Antibody Fv edits against a Mucor YCII-related domain-containing protein

The target is a YCII-related domain-containing protein from Mucor, with this sequence: MTDKHHFMVVLHDYTDSGALDRRLSVRDKHLQGALKAESEGNLLVGGAILDNHESSKMKGSVLLLAAKSIEEIDDMIIQDPYYKAKVWEKWEVYPIKW

The starting Fv, numbered sequentially along each chain: VH: QVQLQESGPGLVKPSETLSLTCTVSGGPILDAVTQLGWIRQPPGKGLEWIGSIDHKGSTNYNPSLKSRVTISVDTSKNQFSLKMNSMTAADTAVYYCARIRVTTYTYPDPRISLYVEYWGQGTLVTVSS VL: QSALTQPPSVSGAPGQRVAISCTGSSANIGAGNDVHWYQQLPRTAPKLLIYGNSERASGVPDRFSGSQSGTSASLVITGLQPEDEADYFCQSIESSSGDLVFGTGTKVTVL

Structure prediction before any mutation:
Amino acid sequence: MTDKHHFMVVLHDYTDSGALDRRLSVRDKHLQGALKAESEGNLLVGGAILDNHESSKMKGSVLLLAAKSIEEIDDMIIQDPYYKAKVWEKWEVYPIKW
Amino acid sequence: QVQLQESGPGLVKPSETLSLTCTVSGGPILDAVTQLGWIRQPPGKGLEWIGSIDHKGSTNYNPSLKSRVTISVDTSKNQFSLKMNSMTAADTAVYYCARIRVTTYTYPDPRISLYVEYWGQGTLVTVSS
Amino acid sequence: QSALTQPPSVSGAPGQRVAISCTGSSANIGAGNDVHWYQQLPRTAPKLLIYGNSERASGVPDRFSGSQSGTSASLVITGLQPEDEADYFCQSIESSSGDLVFGTGTKVTVL
């Protein structure tokens, strides 16, 4: 058994006019990493944050993760295609009980 | 593995400007979870933080040194620098560049944690006529 | 800018326990800011030892432990070894500015 804890991560996209196009351009690479993390038991749930349900424009992400620390989560985020392509600007990490 | 190496003159005359450069290798120079900083240690004395710069270019300086200090980043060379004006004998010290890890906590109250994850080797700067 | 206060020196025989205090104020440690610790071996750069009050950096043996309470923190070395002879510095931040604040330093001598 690992000493992993559960966290909710709320990620906010950049707000410039090109941010959505950058998100769409790397989405396949991001989802490949998410599928791997899910298969390893490290990603429990992931989804997009929308501006609203009518237009459904993506503006961020929400992740439920299993990790040993916030620093491990921060390391995962800065390696993600969404960080590298300047999709994700900033995030908050909440310890949770799952 | 990230490594930091200081370069610059070891001898500076009184009233002149110190200019040091730190080269970062083994990884990107900055990201949202790091800052870059300078710390000094006078011979036989403790550590003094000089200042830091974050990935957005925002700087924070030790209030006692702020009027004399500039920190800047050249991302194309994977380097950052320290300039310190009006050097005196009291500024004689080993100067370290530093890669600082930032962790942000939101619960129960927002706070940050900053620590030096990686130190350079240090370079002795002597201020003498 | 204030420093965190540490004893100038502590000593112990091999195998013994030594503790190093780090005393701050309500503006730094007492505001809930983490305390980190660095080991500086003779004539070398400091190296991260403990971060986040109690987390050991990679490769640091479990005989090193850290704790924080109120406005103070402590580094404990159990099973003292000759190679532990070094200077030890604590570090936190000032809440109002995020400025890094170092402790005054403690020389550990192994008898």

All structures and binding outcomes here are computed, and none is measured.

The predicted affinity of the heavy-chain Asp31Met and Ala32Phe mutant comes out far behind the starting design. Both original CDR-H1 residues lie against target Tyr83, and Ala32 adds a backbone hydrogen bond to it and contact with target Trp91. The mutant has no reliable pose. Phenylalanine may be too bulky here, but the edits are not separated.

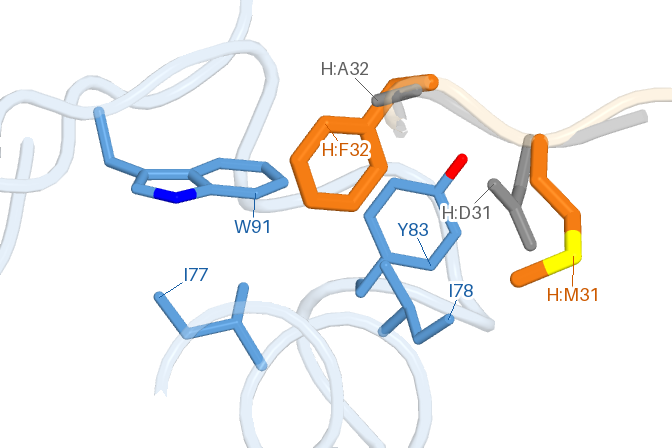
Heavy-chain Asp31Met and Ala32Phe overlaid on the earlier pose near target Tyr83 and Trp91, with old side chains gray, new ones orange and target residues blue. Here and below, any dashes link polar atoms that lie close in one sampled model; the text counts only contacts that most of the models share.

Taken on its own, heavy-chain Thr106Ser appears binding-neutral in the model. This CDR-H3 threonine contacts target Glu92 and Tyr94 and hydrogen-bonds to the Val93 backbone. Serine keeps only Tyr94, and heavy-chain Tyr115 also lets go of target Glu71. The contacts do not explain why this costs so little. The starting sequence remains the working design.

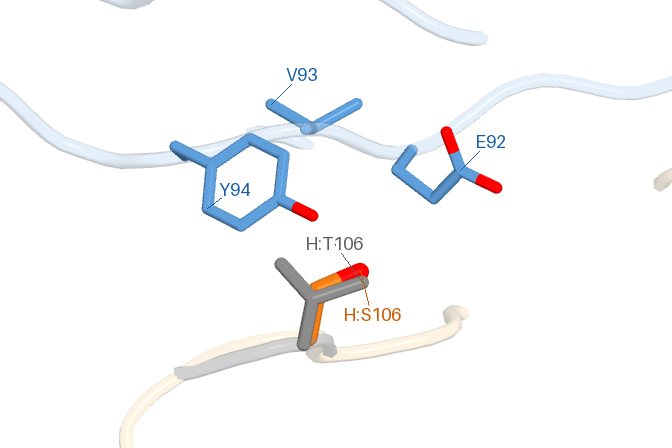
Heavy-chain Thr106Ser beside target Glu92, Val93 and Tyr94.

Basically, light-chain Tyr51Phe leaves predicted binding where it is. The framework tyrosine rests on target Glu71, which phenylalanine only grazes, so the hydroxyl seems to add little. The edit is not kept.

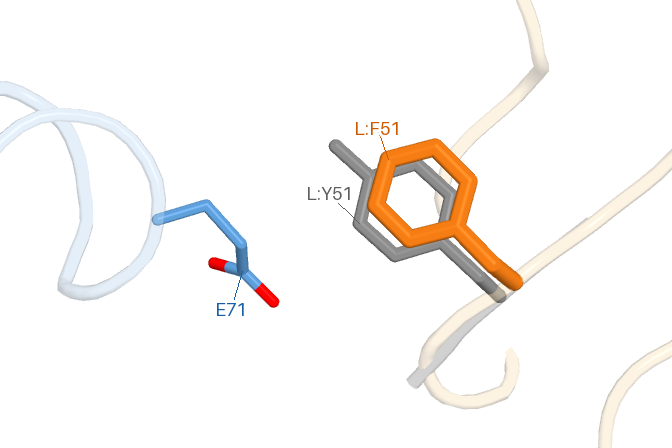
Light-chain Tyr51Phe beside target Glu71.

The edit is heavy-chain Thr103Asn, and the modelled hold on the target is far looser. Thr103, in CDR-H3, sits against Ile70 and Glu71 of a target helix and hydrogen-bonds to Glu71. With asparagine the placement becomes uncertain. It can donate hydrogen bonds too, so threonine's compact, branched shape probably matters.

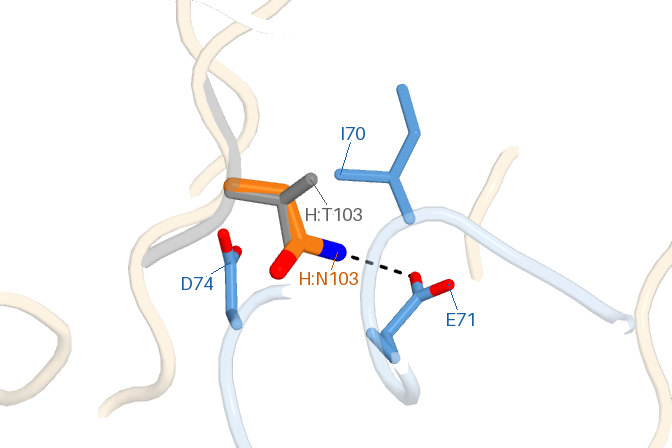
Heavy-chain Thr103Asn near target Ile70, Glu71 and Asp74.

Set against the working design, the mutant with heavy-chain Tyr115Val and light-chain Tyr51Trp falls far behind in computed affinity. Both tyrosines contact target Glu71, Tyr115 with a hydrogen bond, and no dependable pose remains. Valine cannot make that bond and tryptophan may crowd the site; either could be responsible.

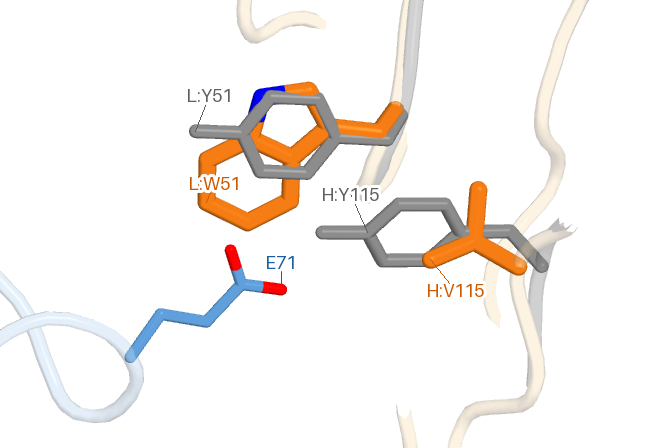
Heavy-chain Tyr115Val and light-chain Tyr51Trp overlaid on the earlier pose at target Glu71.

Taken together, heavy-chain Tyr105Gly and Tyr115Leu appear to strongly disfavor predicted binding. Glycine removes the ring that covers target Ile70 and may make CDR-H3 floppier, while leucine offers target Glu71 no polar partner. The complex is no longer modelled with confidence, and neither edit can be singled out.

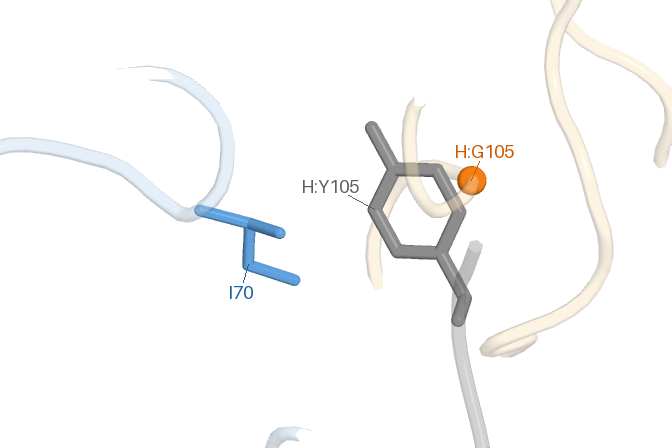
Heavy-chain Tyr105Gly overlaid on the earlier pose near target Ile70.

Heavy-chain Arg101Lys with Tyr107Ile pushes expected binding sharply downward. Arg101, in CDR-H3, lies along target Glu71, hydrogen-bonds to its backbone and forms a salt bridge with Asp75, whereas Tyr107 just brushes target Pro95. No firm pose emerges. Lysine keeps the charge but may not bridge both partners as a guanidinium group can, though the isoleucine could also contribute.

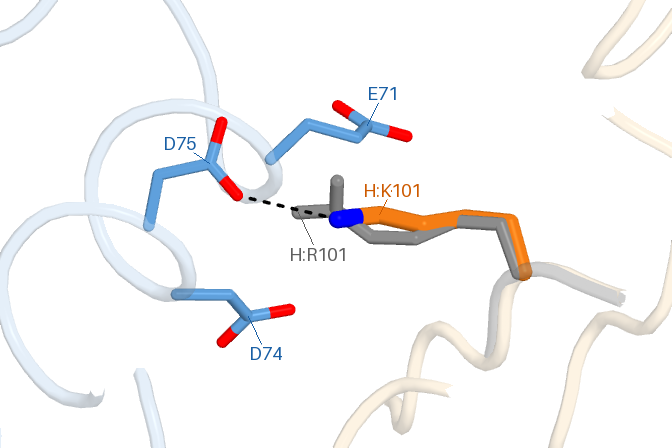
Heavy-chain Arg101Lys near target Glu71, Asp74 and Asp75.

The edit is heavy-chain Tyr107Thr, and the predicted hold is tighter. Where tyrosine only skims target Pro95, threonine settles against Tyr94. Heavy-chain Thr106 stops packing against target Glu92, as does heavy-chain Tyr115 against Glu71. A small polar side chain may sit more comfortably beside this target strand. This mutant becomes the working design.

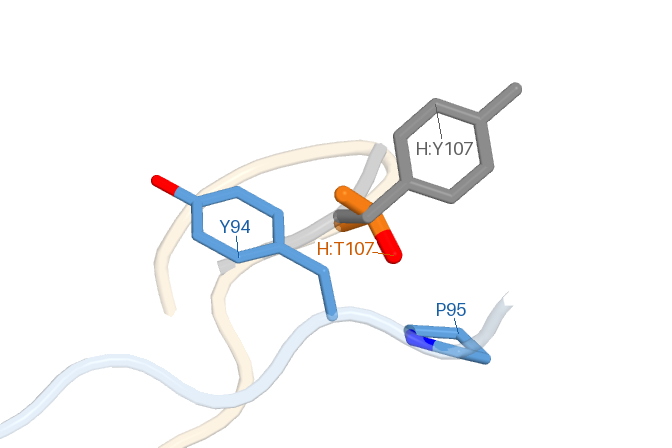
Heavy-chain Tyr107Thr beside target Tyr94 and Pro95.

The modelled affinity of heavy-chain Val33Tyr comes out far behind the working design. The CDR-H1 valine nestles among target Asp74, Ile78 and Trp91, where helix meets strand. The mutant lacks a trustworthy pose, probably because this largely hydrophobic recess has no room for a phenol ring.

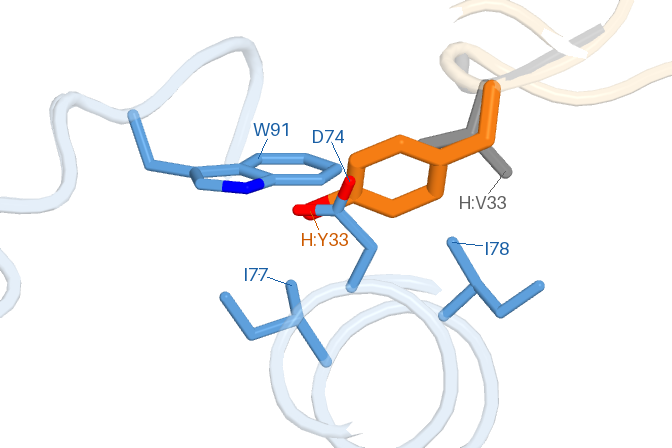
Heavy-chain Val33Tyr overlaid on the earlier pose among target Asp74, Ile77, Ile78 and Trp91.

As a pair, heavy-chain Asp31Val and Thr107Trp appear to weigh heavily against predicted binding. The original residues contact target Tyr83 and Tyr94 respectively, and the mutant cannot be placed reliably. Bulk at 107 may reverse the benefit of threonine, but the loss of a polar residue at 31 is also a candidate.

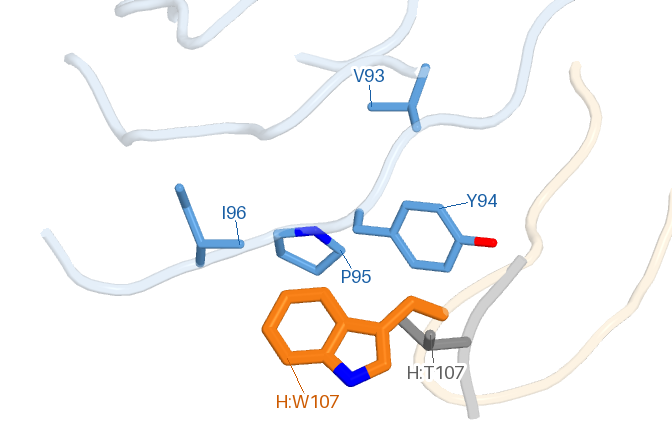
Heavy-chain Thr107Trp overlaid on the earlier pose along target Val93, Tyr94, Pro95 and Ile96.

Heavy-chain Lys56Arg with Tyr105Val drives computed binding far downward. Lys56, in CDR-H2, forms a salt bridge with target Glu89, and Tyr105 covers target Ile70. The resulting pose is uncertain. Arginine preserves the charge, which casts suspicion on the shortened side chain at 105, although neither edit is tested alone.

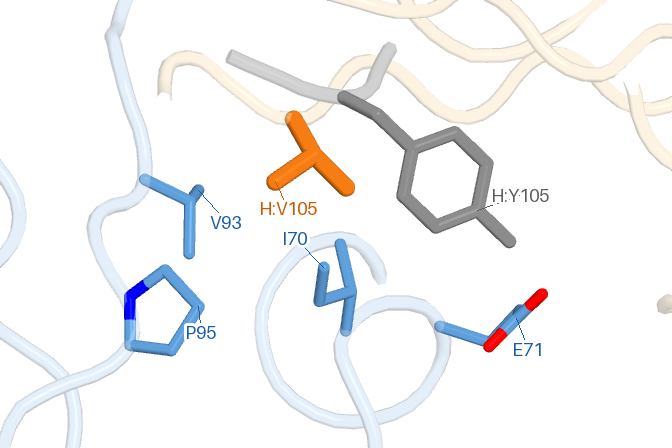
Heavy-chain Tyr105Val near target Ile70, Glu71, Val93 and Pro95.

The edit is heavy-chain Thr106Ser, now alongside Thr107, and the modelled hold is neither tighter nor looser. Serine retains the contact with target Tyr94 and loses the hydrogen bond to the Val93 backbone. Again, neither that bond nor the methyl group seems decisive. The working design keeps Thr106.

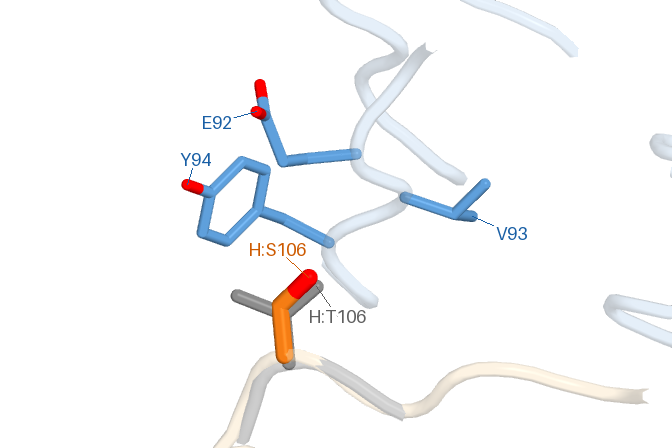
Heavy-chain Thr106Ser next to target Glu92, Val93 and Tyr94.

In predicted affinity, heavy-chain Ala32Met comes out behind the working design. Methionine preserves the backbone hydrogen bond to target Tyr83 and the packing against Tyr83 and Trp91, and even reaches Lys90. The contacts alone do not account for the loss; fitting a long, flexible side chain here may cost more than the extra contact returns.

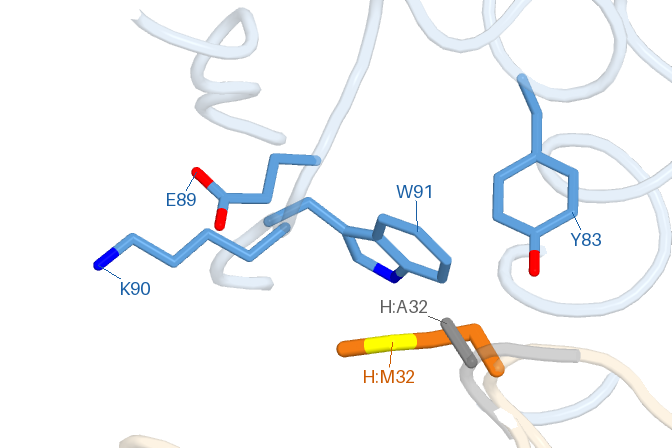
Heavy-chain Ala32Met among target Tyr83, Glu89, Lys90 and Trp91.

Taken together, heavy-chain Asp31Asn and Tyr115Arg appear to favor binding in the model. Asn31 keeps the contact with target Tyr83 and adds Ile78. Tyr115 has no stable target contact in the working design, whereas Arg115 forms a salt bridge with target Glu71. Removing a negative charge and adding a positive one plausibly both suit this acidic surface, though their shares are unknown. Both enter the working design.

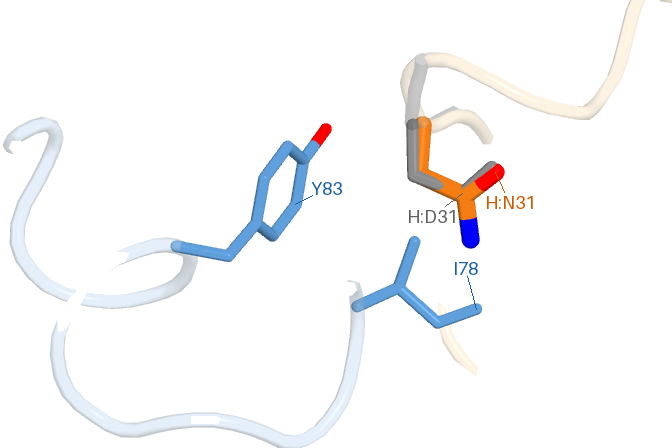
Heavy-chain Asp31Asn beside target Ile78 and Tyr83.

Heavy-chain Ala32Pro with Val33Ser sends predicted binding steeply downward. Ala32 holds target Tyr83 through its backbone, Val33 fills the space by target Ile78 and Trp91, and without them no convincing pose is found. Proline lacks an amide hydrogen and constrains the loop, while serine gives up hydrophobic surface, so either could do the damage.

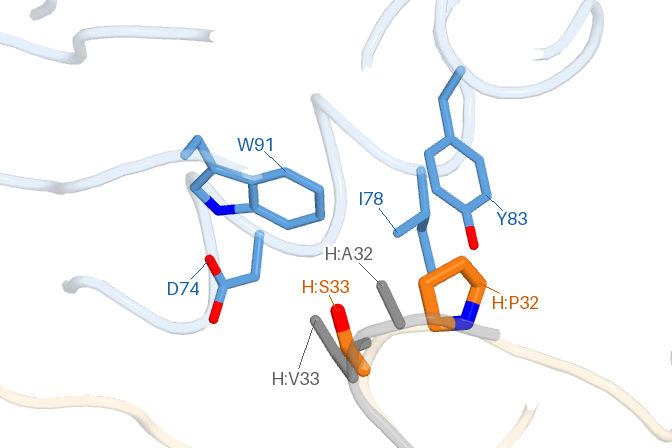
Heavy-chain Ala32Pro and Val33Ser overlaid on the earlier pose near target Asp74, Ile78, Tyr83 and Trp91.

The edits are heavy-chain Thr103Ile and Thr107Pro, and the expected hold is looser. Ile103 still rests on target Ile70 and Glu71 but cannot hydrogen-bond to Glu71, and Pro107 loses target Tyr94. Heavy-chain Arg101 gains a salt bridge with target Glu71, and heavy-chain Thr106 gains packing against target Glu92 and Val93, apparently without compensating. With the asparagine result, this suggests that 103 needs both shape and hydroxyl, though the proline confounds the reading.

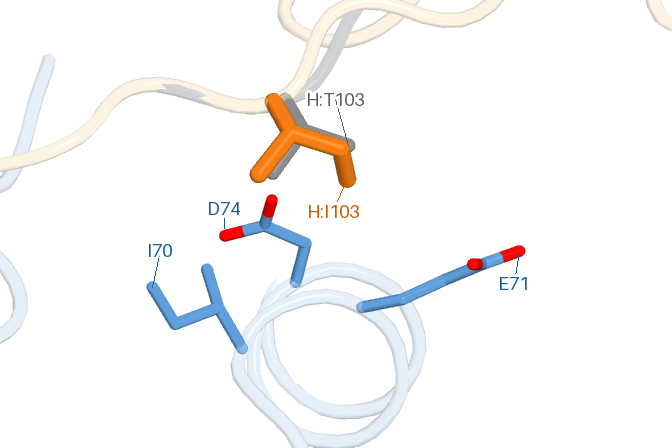
Heavy-chain Thr103Ile near target Ile70, Glu71 and Asp74.

The computed affinity of heavy-chain Arg115Glu comes out far behind the working design. A carboxylate replaces the salt-bridge partner of target Glu71, and the pose becomes unreliable. Repulsion between like charges is the likely cause.

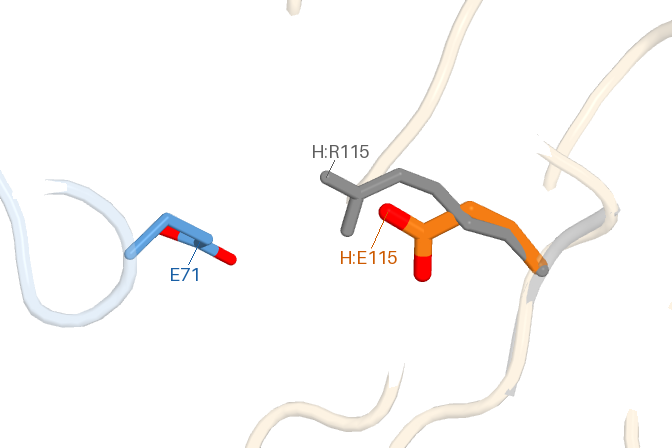
Heavy-chain Arg115Glu overlaid on the earlier pose at target Glu71.

In combination, heavy-chain Thr106Ser and Asp109Pro appear to favor predicted binding. Ser106 keeps the hydrogen bond to the target Val93 backbone and the contact with Tyr94, and adds Glu92, while heavy-chain Thr107 loses Tyr94. Position 109 has no lasting target contact before or after. Since serine alone is neutral in earlier backgrounds, proline may help indirectly, by stiffening CDR-H3 or removing a negative charge, but it is not tested alone. Both edits are kept.

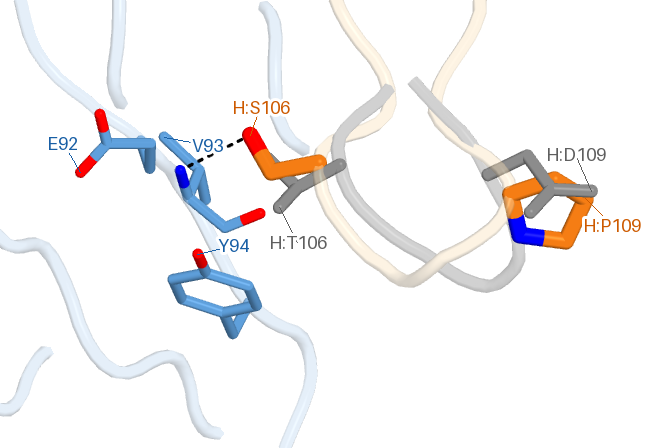
Heavy-chain Thr106Ser and Asp109Pro, shown with target Glu92, Val93 and Tyr94.

This mutant is the best design overall, with a confidently modelled interface and predicted binding far better than the start. It carries heavy-chain Asp31Asn, Thr106Ser, Tyr107Thr, Asp109Pro and Tyr115Arg: VH: QVQLQESGPGLVKPSETLSLTCTVSGGPILNAVTQLGWIRQPPGKGLEWIGSIDHKGSTNYNPSLKSRVTISVDTSKNQFSLKMNSMTAADTAVYYCARIRVTTYSTPPPRISLRVEYWGQGTLVTVSS VL: QSALTQPPSVSGAPGQRVAISCTGSSANIGAGNDVHWYQQLPRTAPKLLIYGNSERASGVPDRFSGSQSGTSASLVITGLQPEDEADYFCQSIESSSGDLVFGTGTKVTVL

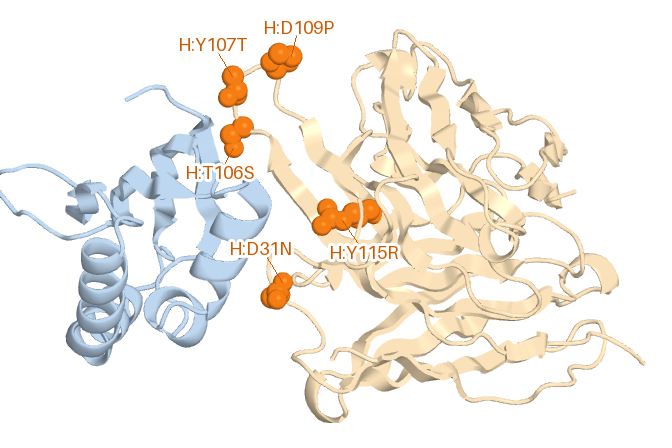
The whole final complex, with the target pale blue, the binder pale orange and side chains that differ from the start as orange spheres.

Against this target, the predictions favor a heavy chain that meets acidic residues with positive charge: Arg101 at target Glu71 and Asp75, Arg115 at Glu71, and Lys56 at Glu89. They favor heavy-chain Thr103 for its fit and hydrogen bond at target Glu71, and probably the Tyr105 ring over Ile70. At target Ile78, Tyr83 and Trp91, they favor small, nonpolar heavy-chain Ala32 and Val33, with neutral, polar Asn31 alongside. Along target Glu92 to Tyr94, they favor small hydroxyl side chains at heavy-chain 106 and 107, with Pro109 as possible loop support. They argue against bulk at heavy-chain 32 and 33, replacing Thr103, and negative charge facing target Glu71.